Client: The target is a NUMOD4 domain-containing protein from Clostridium botulinum, possibly one domain of it, and the binder is a 92-residue minibinder.
Target sequence: MNEIWKEIDGFRNIYYISNLGRVLSFKKIKNGKVMQGTIDKDGYMQVGLTNKKGKKFKKKIHRLVTKVFIPNPNNLPQVNHIDGNKLNNNINNL
Starting binder sequence: MDELYPNAREVAEALAQLPPGDDDASASNMFPYVLEKAREAGEDNIEEILERFRERRDEIVAELRRLKESGASPEELARFAEELYERLRRPR

Computed backbone of the complex, before any changes:
Amino acid sequence: MNEIWKEIDGFRNIYYISNLGRVLSFKKIKNGKVMQGTIDKDGYMQVGLTNKKGKKFKKKIHRLVTKVFIPNPNNLPQVNHIDGNKLNNNINNL
Amino acid sequence: MDELYPNAREVAEALAQLPPGDDDASASNMFPYVLEKAREAGEDNIEEILERFRERRDEIVAELRRLKESGASPEELARFAEELYERLRRPR
């Protein structure tokens, strides 16, 4: 699967997310940086995002990937990792 | 892998998979290519190159849309990406 990038809603020109679960940030480094993320207490990958107003959000990467790349407009009640690996946020695994 | 798009063929293949007329998706993929290309070239002015992309975003996606509508191959899309980068290296 080719990697495809899209801007994250609410963070125009600041953050991009890929269908492989990578997040590209221009917040602190104007030339961009792929964020490493952290693992929450339940084993899910998360990233800290800051909007133009300076408000900070913690976002689970698997939820970002499904929100951005799944065309279904219906509300999905939960996101599961098909292979059981919570660090594998490739869209094919969600 | 830390690289975004290692060469023009990679971004061209991504662009070919996008829905026709999705200009936001086209820009969102071309921008990381331009960034990676500028990093590889060792450009002193990467921020200015990226800003020129943002300023010309509507022009860029319109050109890409026309190219895709004409049935451009991945090779033709790769050539477009390389030529776009060369245009962005220079001031307006």
């Amino acid at each position: 699967m080719n990697e495809i990038w899209k801007e994250i809603d609410g963070f125009r020109n600041i953050y991009y997310i890929s269908n492989l679960g990578r997040v590209l940030s221009f917040k602190k480094i104007k030339n961009g940086k792929v964020m490493q993320g952290t693992i929450d207490k339940d084993g899910y990958m998360q990233v800290g995002l800051t909007n133009k107003k300076g408000k900070k959000f913690k976002k689970k990467i698997h939820r970002l990937v499904t929100k951005v790349f799944i065309p279904n407009p219906n509300n999905l009640p939960q996101v599961n990792h098909i292979d059981g690996n919570k660090l594998n946020n490739n869209i094919n695994n969600l | 892998m830390d690289e975004l798009y290692p060469n023009a063929r990679e971004v061209a293949e991504a662009l070919a998979q996008l829905p026709p007329g999705d200009d936001d998706a086209s820009a969102s993929n071309m921008f990381p290519y331009v960034l990676e290309k500028a990093r590889e070239a060792g450009e002193d002015n990467i921020e200015e190159i990226l800003e020129r992309f943002r300023e010309r975003r509507d022009e860029i996606v319109a050109e890409l849309r026309r190219l895709k509508e004409s049935g451009a191959s991945p090779e033709e899309l790769a050539r477009f990406a390389e030529e776009l980068y060369e245009r962005l290296r220079r001031p307006r």
The structures and the binding effects alike are computed, taken from how a structure prediction model scores the interface; nothing here is measured.
The first step is Q17→E + N29→A, on helices 1 and 2 of the binder. Does binding survive the pair intact?

Consultant: No, it is predicted to weaken greatly, so the starting design stays the working design. There, Q17 hydrogen-bonds to the target's N2, while N29's side chain hydrogen-bonds to the backbone of the target's W5 and rests against I4 and W5. The model finds no dependable placement for the variant. Alanine cannot make N29's side-chain hydrogen bond, which may matter, but the swaps come together and neither can be blamed alone.

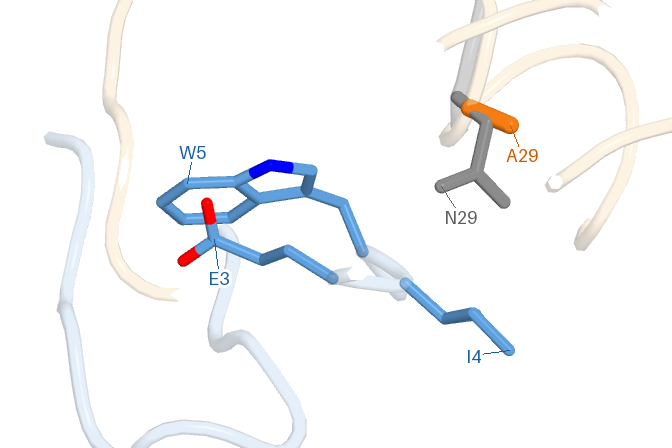
Close-up of N29→A laid onto the earlier design's pose, with the old side chain gray, the new one orange and the target's E3, I4 and W5 blue. Throughout, dashed lines are the polar contacts of just the one model drawn; only those that persist from model to model count as bonds in the text.

Client: Next is E13→R on helix 1 + E47→D on helix 3. Does this variant outperform the working design at binding?

Consultant: Yes, it is predicted to outperform it, and both swaps carry forward. D47 still packs against the target's K30, as E47 does, and its backbone adds a hydrogen bond to N31. An acid suits a lysine neighbor in either length. Residue 13 sits only at the edge of the target's N2 before and after, and Q17 loses its contacts with N2. The contacts don't show which swap brings the gain.

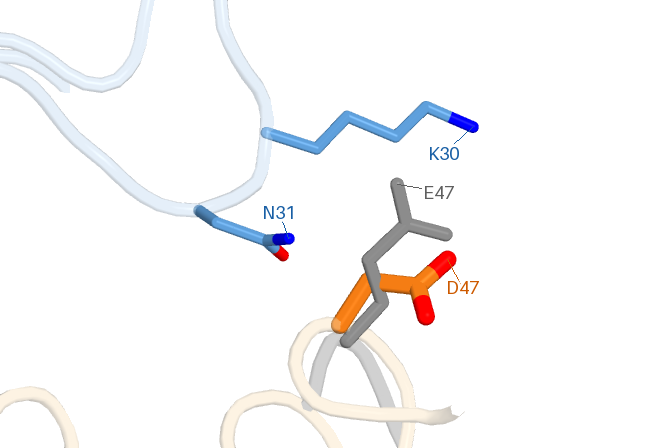
Close-up of E47→D with the target's K30 and N31.

Client: Now E3→A in the N-terminal loop + N29→T on helix 2. Does the pair leave the binder's affinity intact?

Consultant: No, predicted affinity drops sharply, and neither swap is kept. E3 hydrogen-bonds to the target's R22 through its backbone, and N29 holds W5's backbone with its side chain. No trustworthy pose emerges for the variant. Threonine can also hydrogen-bond, so polarity alone may not be enough at 29; the size and shape of asparagine may count too. The E3 swap clouds that reading.

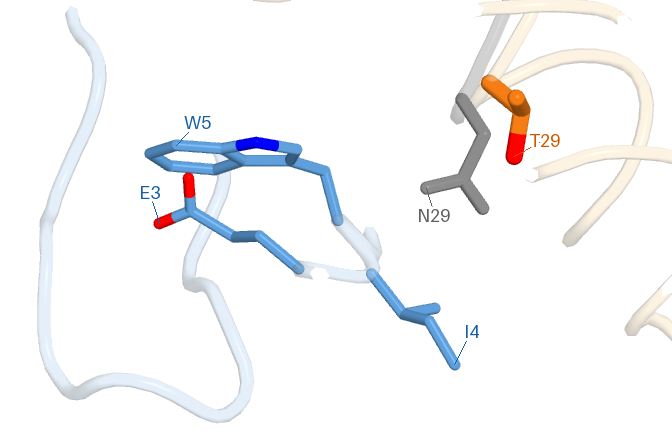
Close-up of N29→T with the target's E3, I4 and W5.

Client: True or false: the Y5→R + E10→R variant would outperform the working design in binding the target?

Consultant: False, it is predicted to underperform by a wide margin, so the working design is unchanged. Y5, in the loop, hydrogen-bonds through its side chain to the backbone of the target's E3 and packs on W5. E10, on helix 1, only skirts N2. The model cannot place the variant reliably. One possible reason is charge: two new arginines face a target already rich in lysine and arginine.

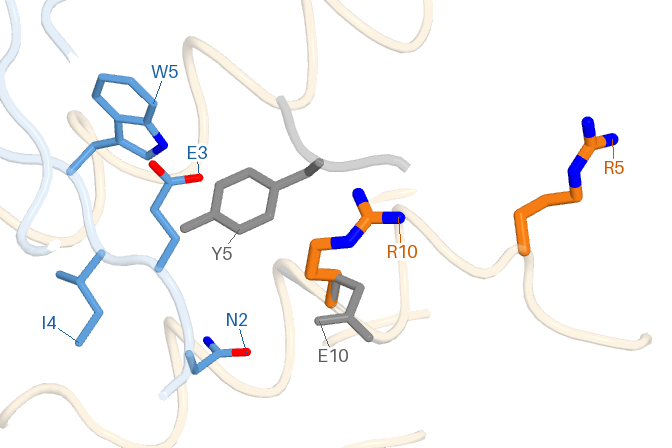
Close-up of Y5→R + E10→R laid onto the earlier design's pose, with the target's N2, E3, I4 and W5.

Client: I46→Q comes alone, on helix 3. Is this variant predicted to bind the target more strongly?

Consultant: No, it is predicted to bind more weakly, though this is not a collapse. I46 stays. Isoleucine packs on the target's N31; glutamine keeps that packing and even adds a hydrogen bond to N31, while D47 loses its backbone hydrogen bond to the same residue. The likely lesson is that a greasy side chain is worth more here than an extra polar contact.

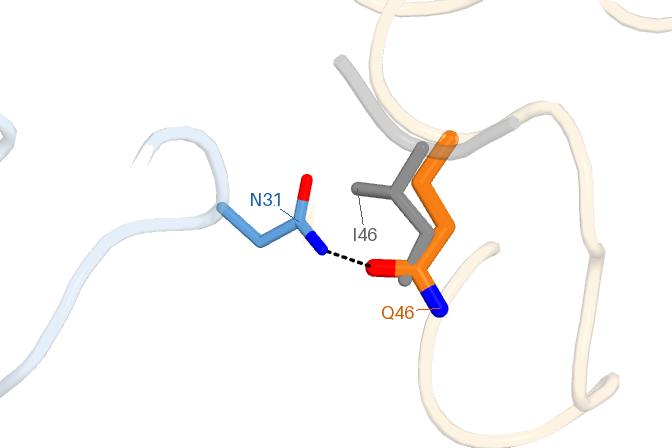
Close-up of I46→Q with the target's N31.

Client: The same position changes again in I46→G + R54→Q, both on helix 3. Does binding survive intact?

Consultant: No, it is predicted to weaken greatly, and the working design keeps both original residues. I46 packs on the target's N31, and R54's side chain hydrogen-bonds to the backbone of N13. The variant gets no reliable pose. Glycine has no side chain to pack with and tends to loosen a helix, a plausible cause, but R54→Q may share the blame.

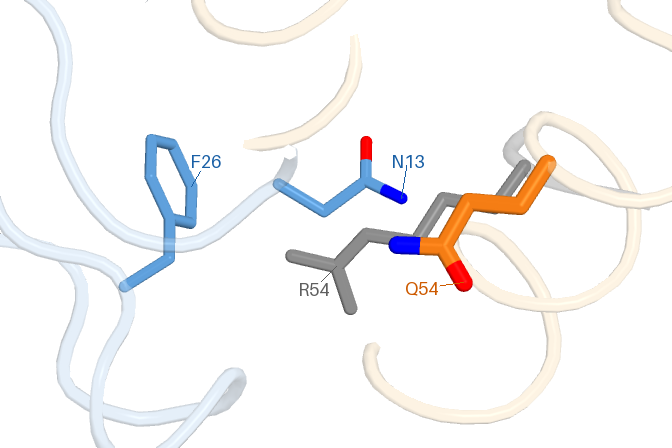
Close-up of R54→Q with the target's N13 and F26.

Client: On helix 2, D24→W + R39→Q. Does this variant outperform the working design?

Consultant: No, it is predicted to underperform badly, and neither swap is kept. D24 lies at the fringe of the target's R12, while R39's side chain hydrogen-bonds to the backbones of N31 and G32. The model settles on no clear pose for the variant. Tryptophan gives up an acid's attraction to nearby arginine, which may hurt, but the two swaps are not separated.

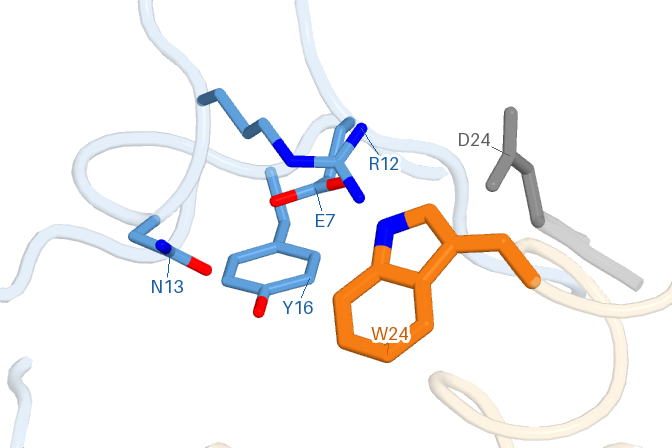
Close-up of D24→W laid onto the earlier design's pose, with the target's E7, R12, N13 and Y16.

Client: M1→D is a single swap at the very start of the binder's loop. Does it leave affinity intact?

Consultant: No, predicted affinity actually increases, and D1 joins the working design. M1 has no lasting contact in the working design; D1's backbone hydrogen-bonds to the target's R22. The new negative charge near an arginine probably helps. Contacts also shift on helix 2, where R39 keeps the backbone of G32 but loses that of N31.

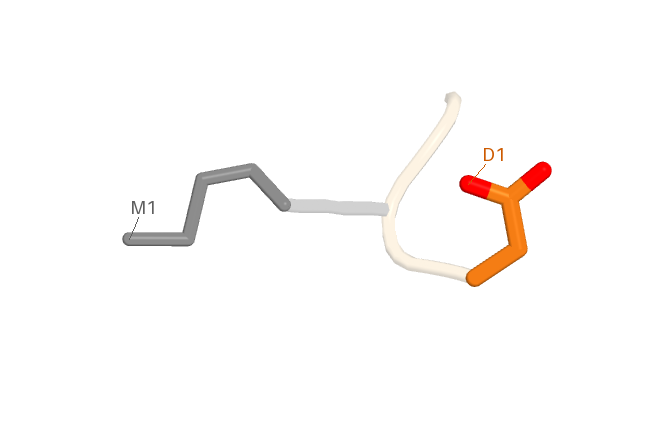
Close-up of M1→D, where no target residue is close enough to be drawn.

Client: True or false: the F31→L + R39→M variant, changed twice on helix 2, would outperform the working design?

Consultant: False, the two are predicted to tie, and the working design stays as it is. F31 packs on the target's Y16, F26 and I29; leucine keeps the first two. R39's hydrogen bond to G32's backbone disappears, as methionine's side chain has no comparable polar group. Apparently the pair can lose these contacts at little predicted cost, perhaps because leucine is still greasy enough for the aromatic neighbors.

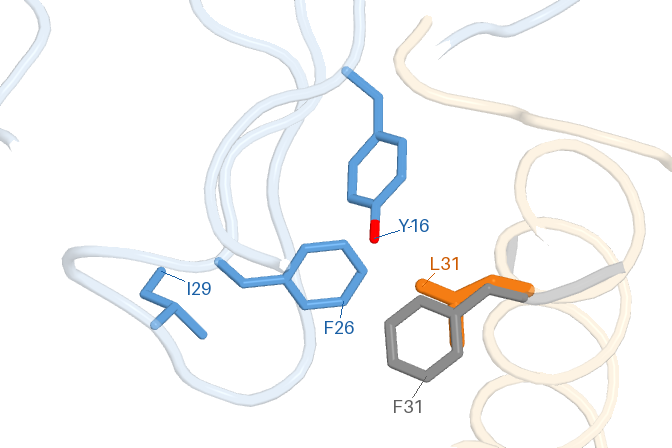
Close-up of F31→L with the target's Y16, F26 and I29.

Client: Three swaps now: P32→I + A41→E on helix 2 and D47→E on helix 3. Is this variant predicted to bind more strongly?

Consultant: Yes, it appears to bind more strongly in the model, and all three swaps carry forward. P32 packs on the target's W5 and L24; I32 keeps both and reaches Y16, a sensible fit of greasy side chain to greasy surroundings. Residue 41 touches nothing steadily before or after, and E47 packs on K30 just as D47 does. I32 has the clearest new contact, but the gain belongs to the trio.

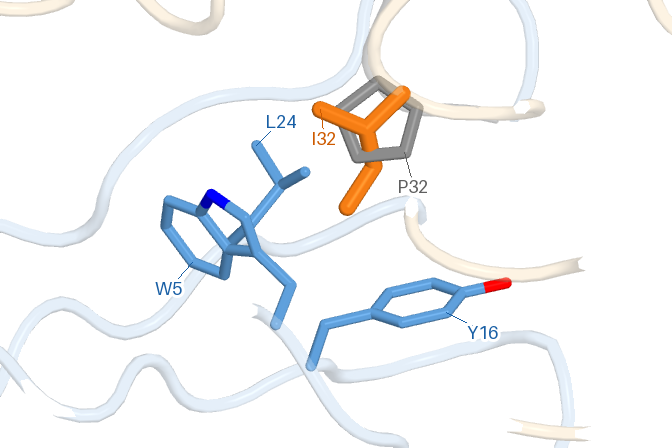
Close-up of P32→I with the target's W5, Y16 and L24.

Client: I32→Y + L50→V revisits that spot, with a second swap on helix 3. Does binding survive intact?

Consultant: No, it is predicted to weaken greatly, so I32 and L50 stay. Y32 still packs on the target's W5 and gains a hydrogen bond to R22, but loses Y16 and L24. Nearby, E3 loses its backbone bond to R22, and L4 comes off W5 and L24. Tyrosine's bulk may be crowding the loop. L50 is marginal in either form, though its part remains untested.

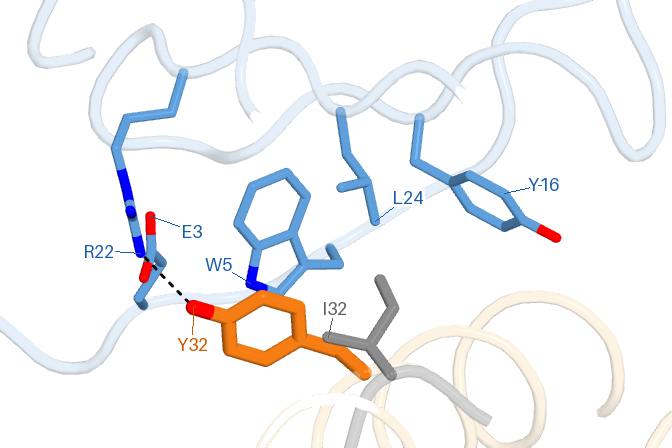
Close-up of I32→Y with the target's E3, W5, Y16, R22 and L24.

Client: N29→V is tried alone. Does it outperform the working design?

Consultant: No, it is predicted to underperform badly, and N29 stays. This time nothing else changes, so the loss belongs to this position. N29's side chain hydrogen-bonds to the backbone of the target's W5 and packs on that residue. Valine's side chain cannot hydrogen-bond, the likely reason no reliable pose appears.

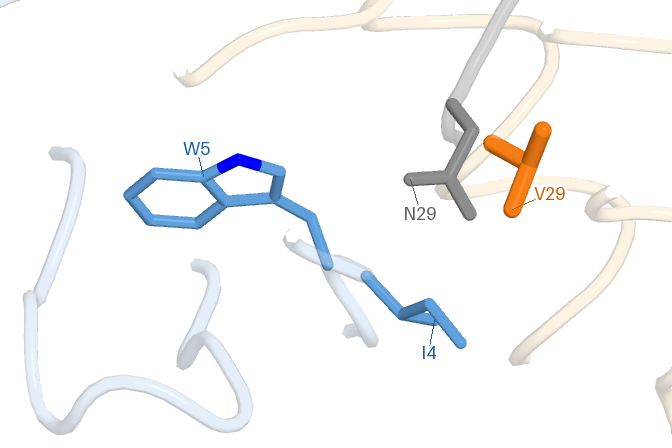
Close-up of N29→V with the target's I4 and W5.

Client: Then R13→T + D22→K + D24→W, around helix 1 and the start of helix 2. Does affinity stay intact?

Consultant: No, predicted affinity drops sharply, and none of the three is kept. D22 forms a salt bridge with the target's K6; K22 has no steady contact. W24 does pack on K6 and V68, and a few neighbors gain contacts, yet the result is still poor. Replacing an attraction to K6 with like charge is a plausible cause, though the trio isn't untangled.

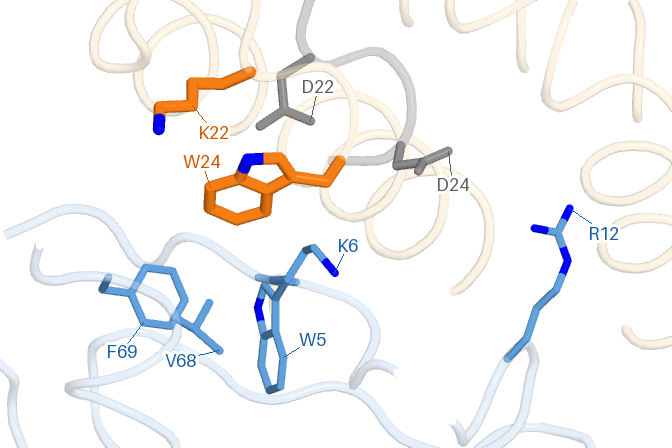
Close-up of D24→W and D22→K with the target's W5, K6, R12, V68 and F69.

Client: True or false: the D24→L + R54→F variant would outperform the working design?

Consultant: False, it is predicted to underperform by a wide margin, so both residues stay. D24 hovers near the target's R12, whereas L24 only grazes E7. R54 packs on N13, and F54 hardly reaches it. Losing the acid near R12 may contribute, but these modest contact changes don't fully explain so large a fall.

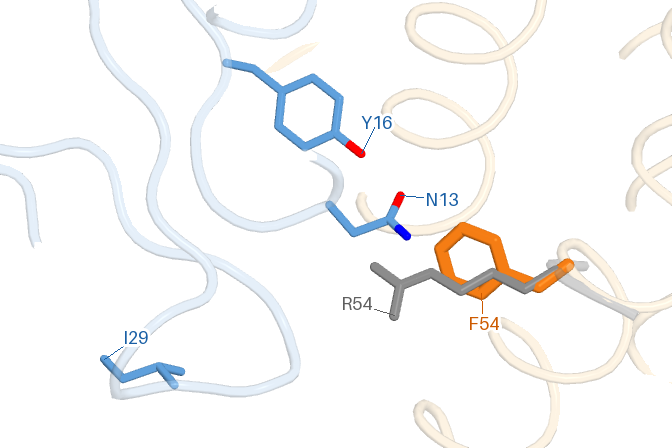
Close-up of R54→F with the target's N13, Y16 and I29.

Client: Y5→M + E10→L returns to two earlier positions. Is this variant predicted to bind more strongly?

Consultant: No, it appears comparable in the model, and the working design is unchanged. M5 loses both Y5's hydrogen bond to the backbone of the target's E3 and its packing on W5, while N29 picks up I4. Residue 10 stays at the margin of N2. So Y5's contacts look dispensable here, and the earlier arginine pair may have failed through added positive charge rather than the loss of tyrosine.

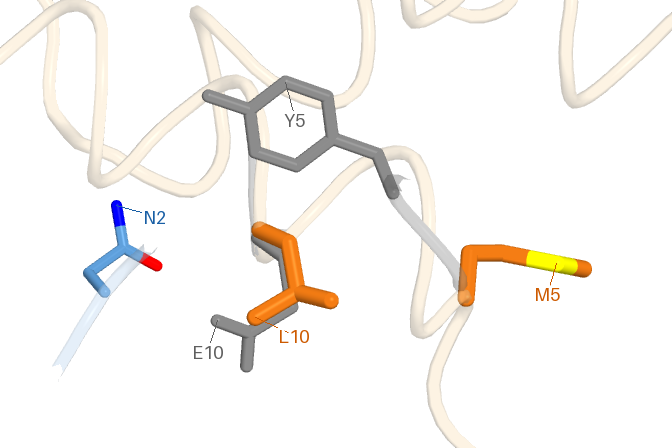
Close-up of Y5→M + E10→L, the old binder laid onto the new pose, with the target's N2.

Client: N29→R is another single swap. Does binding survive it intact?

Consultant: No, it is predicted to weaken greatly, and asparagine stays. Its side-chain hydrogen bond to the backbone of the target's W5 has no readable replacement, since the variant's pose is unreliable. Arginine can hydrogen-bond, but it is much longer and charged, so it probably doesn't fit where asparagine does.

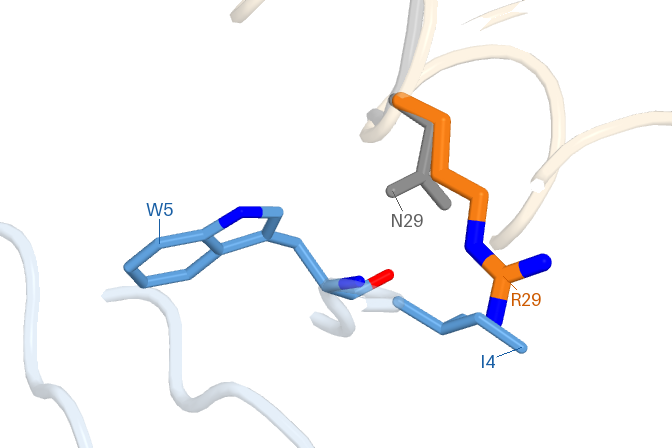
Close-up of N29→R laid onto the earlier design's pose, with the target's I4 and W5.

Client: D24→E + A25→K + I46→V spans helices 2 and 3. Does it outperform the working design?

Consultant: No, it is predicted to underperform badly, and all three swaps are dropped. A25 packs on the target's K6, D24 lies near R12, and I46 sits close to N31. The model offers no firm pose. E24 keeps the negative charge, so the likelier culprit is a lysine set against K6, but that is an inference from a triple change.

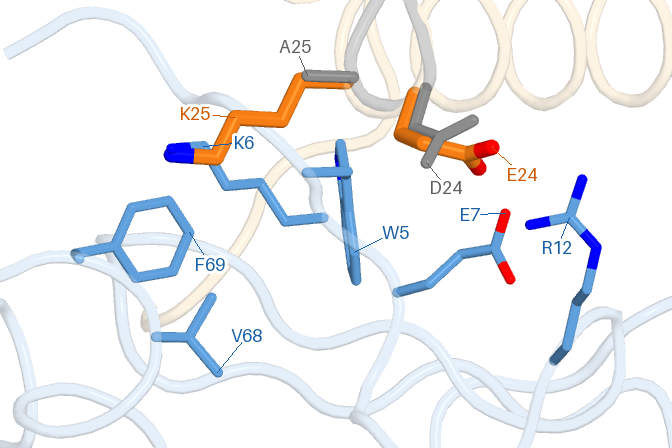
Close-up of D24→E and A25→K laid onto the earlier design's pose, with the target's W5, K6, E7, R12, V68 and F69.

Client: And D2→M in the loop + I46→V on helix 3: does this pair leave affinity intact?

Consultant: Yes, predicted affinity is intact, with no gain, so the working design stands. D2 packs on the target's V34; M2 instead hydrogen-bonds to R22 through its backbone. V46 packs on N31. Valine is still greasy, which may be why it is tolerated here.

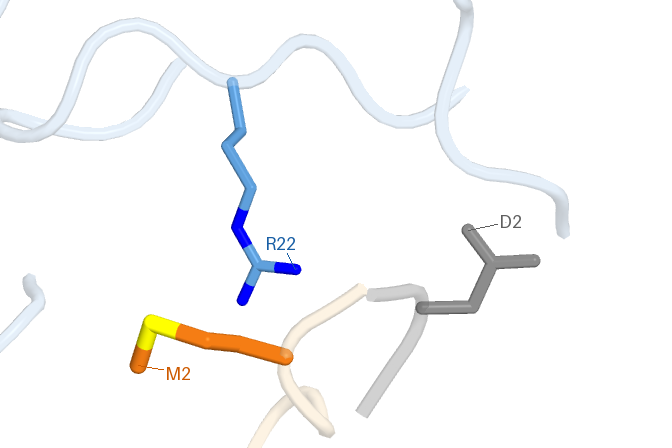
Close-up of D2→M, the old binder laid onto the new pose, with the target's R22.

Client: Which design is best overall?

Consultant: The one reached with P32→I + A41→E + D47→E. It differs from the start by D1, R13, I32 and E41, with residue 47 back to glutamate, and is predicted to bind far better than the start.
Final binder sequence: DDELYPNAREVARALAQLPPGDDDASASNMFIYVLEKAREEGEDNIEEILERFRERRDEIVAELRRLKESGASPEELARFAEELYERLRRPR

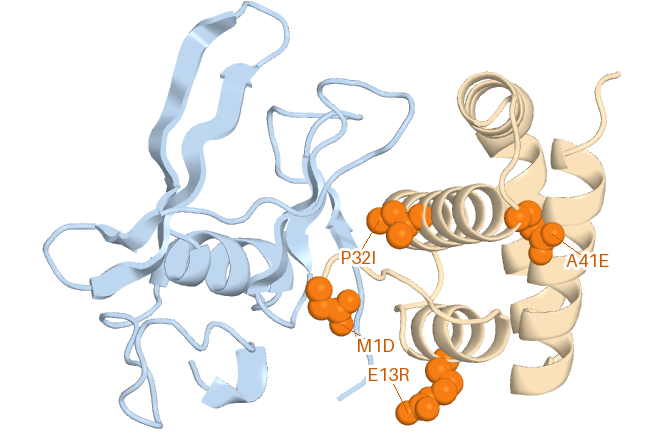
The whole final complex, target pale blue and binder pale orange, with the side chains that differ from the start as orange spheres.

Client: What does this target want from a binder?

Consultant: The predictions favor asparagine at 29 above all, its side chain holding the backbone of the target's W5. Alanine, threonine, valine and arginine all fall far behind, the last two as single swaps. Beside it, position 32 favors a compact greasy residue against W5, Y16 and L24; isoleucine arrives with a gain and tyrosine with a large loss, each in company. L4 packs on W5 and L24 too, but is never varied.

On helix 3, position 46 favors isoleucine or valine over glutamine. In the loop, aspartate at 1 helps on its own, and the backbones of D1 and E3 both hydrogen-bond to R22.

Charge is the other theme. Acids suit positions 22, 24 and 47, near K6, R12 and K30, and A25 is best left small and uncharged beside K6. The evidence at 22, 24 and 25 comes only from combined swaps. Avoid adding positive charge near K6 and R12, though R13, at the edge of the interface, arrives with a gain. Positions 2, 5, 31 and 39 look more forgiving: methionine at 2, 5 or 39 and leucine at 31 each appear in a pair that ties.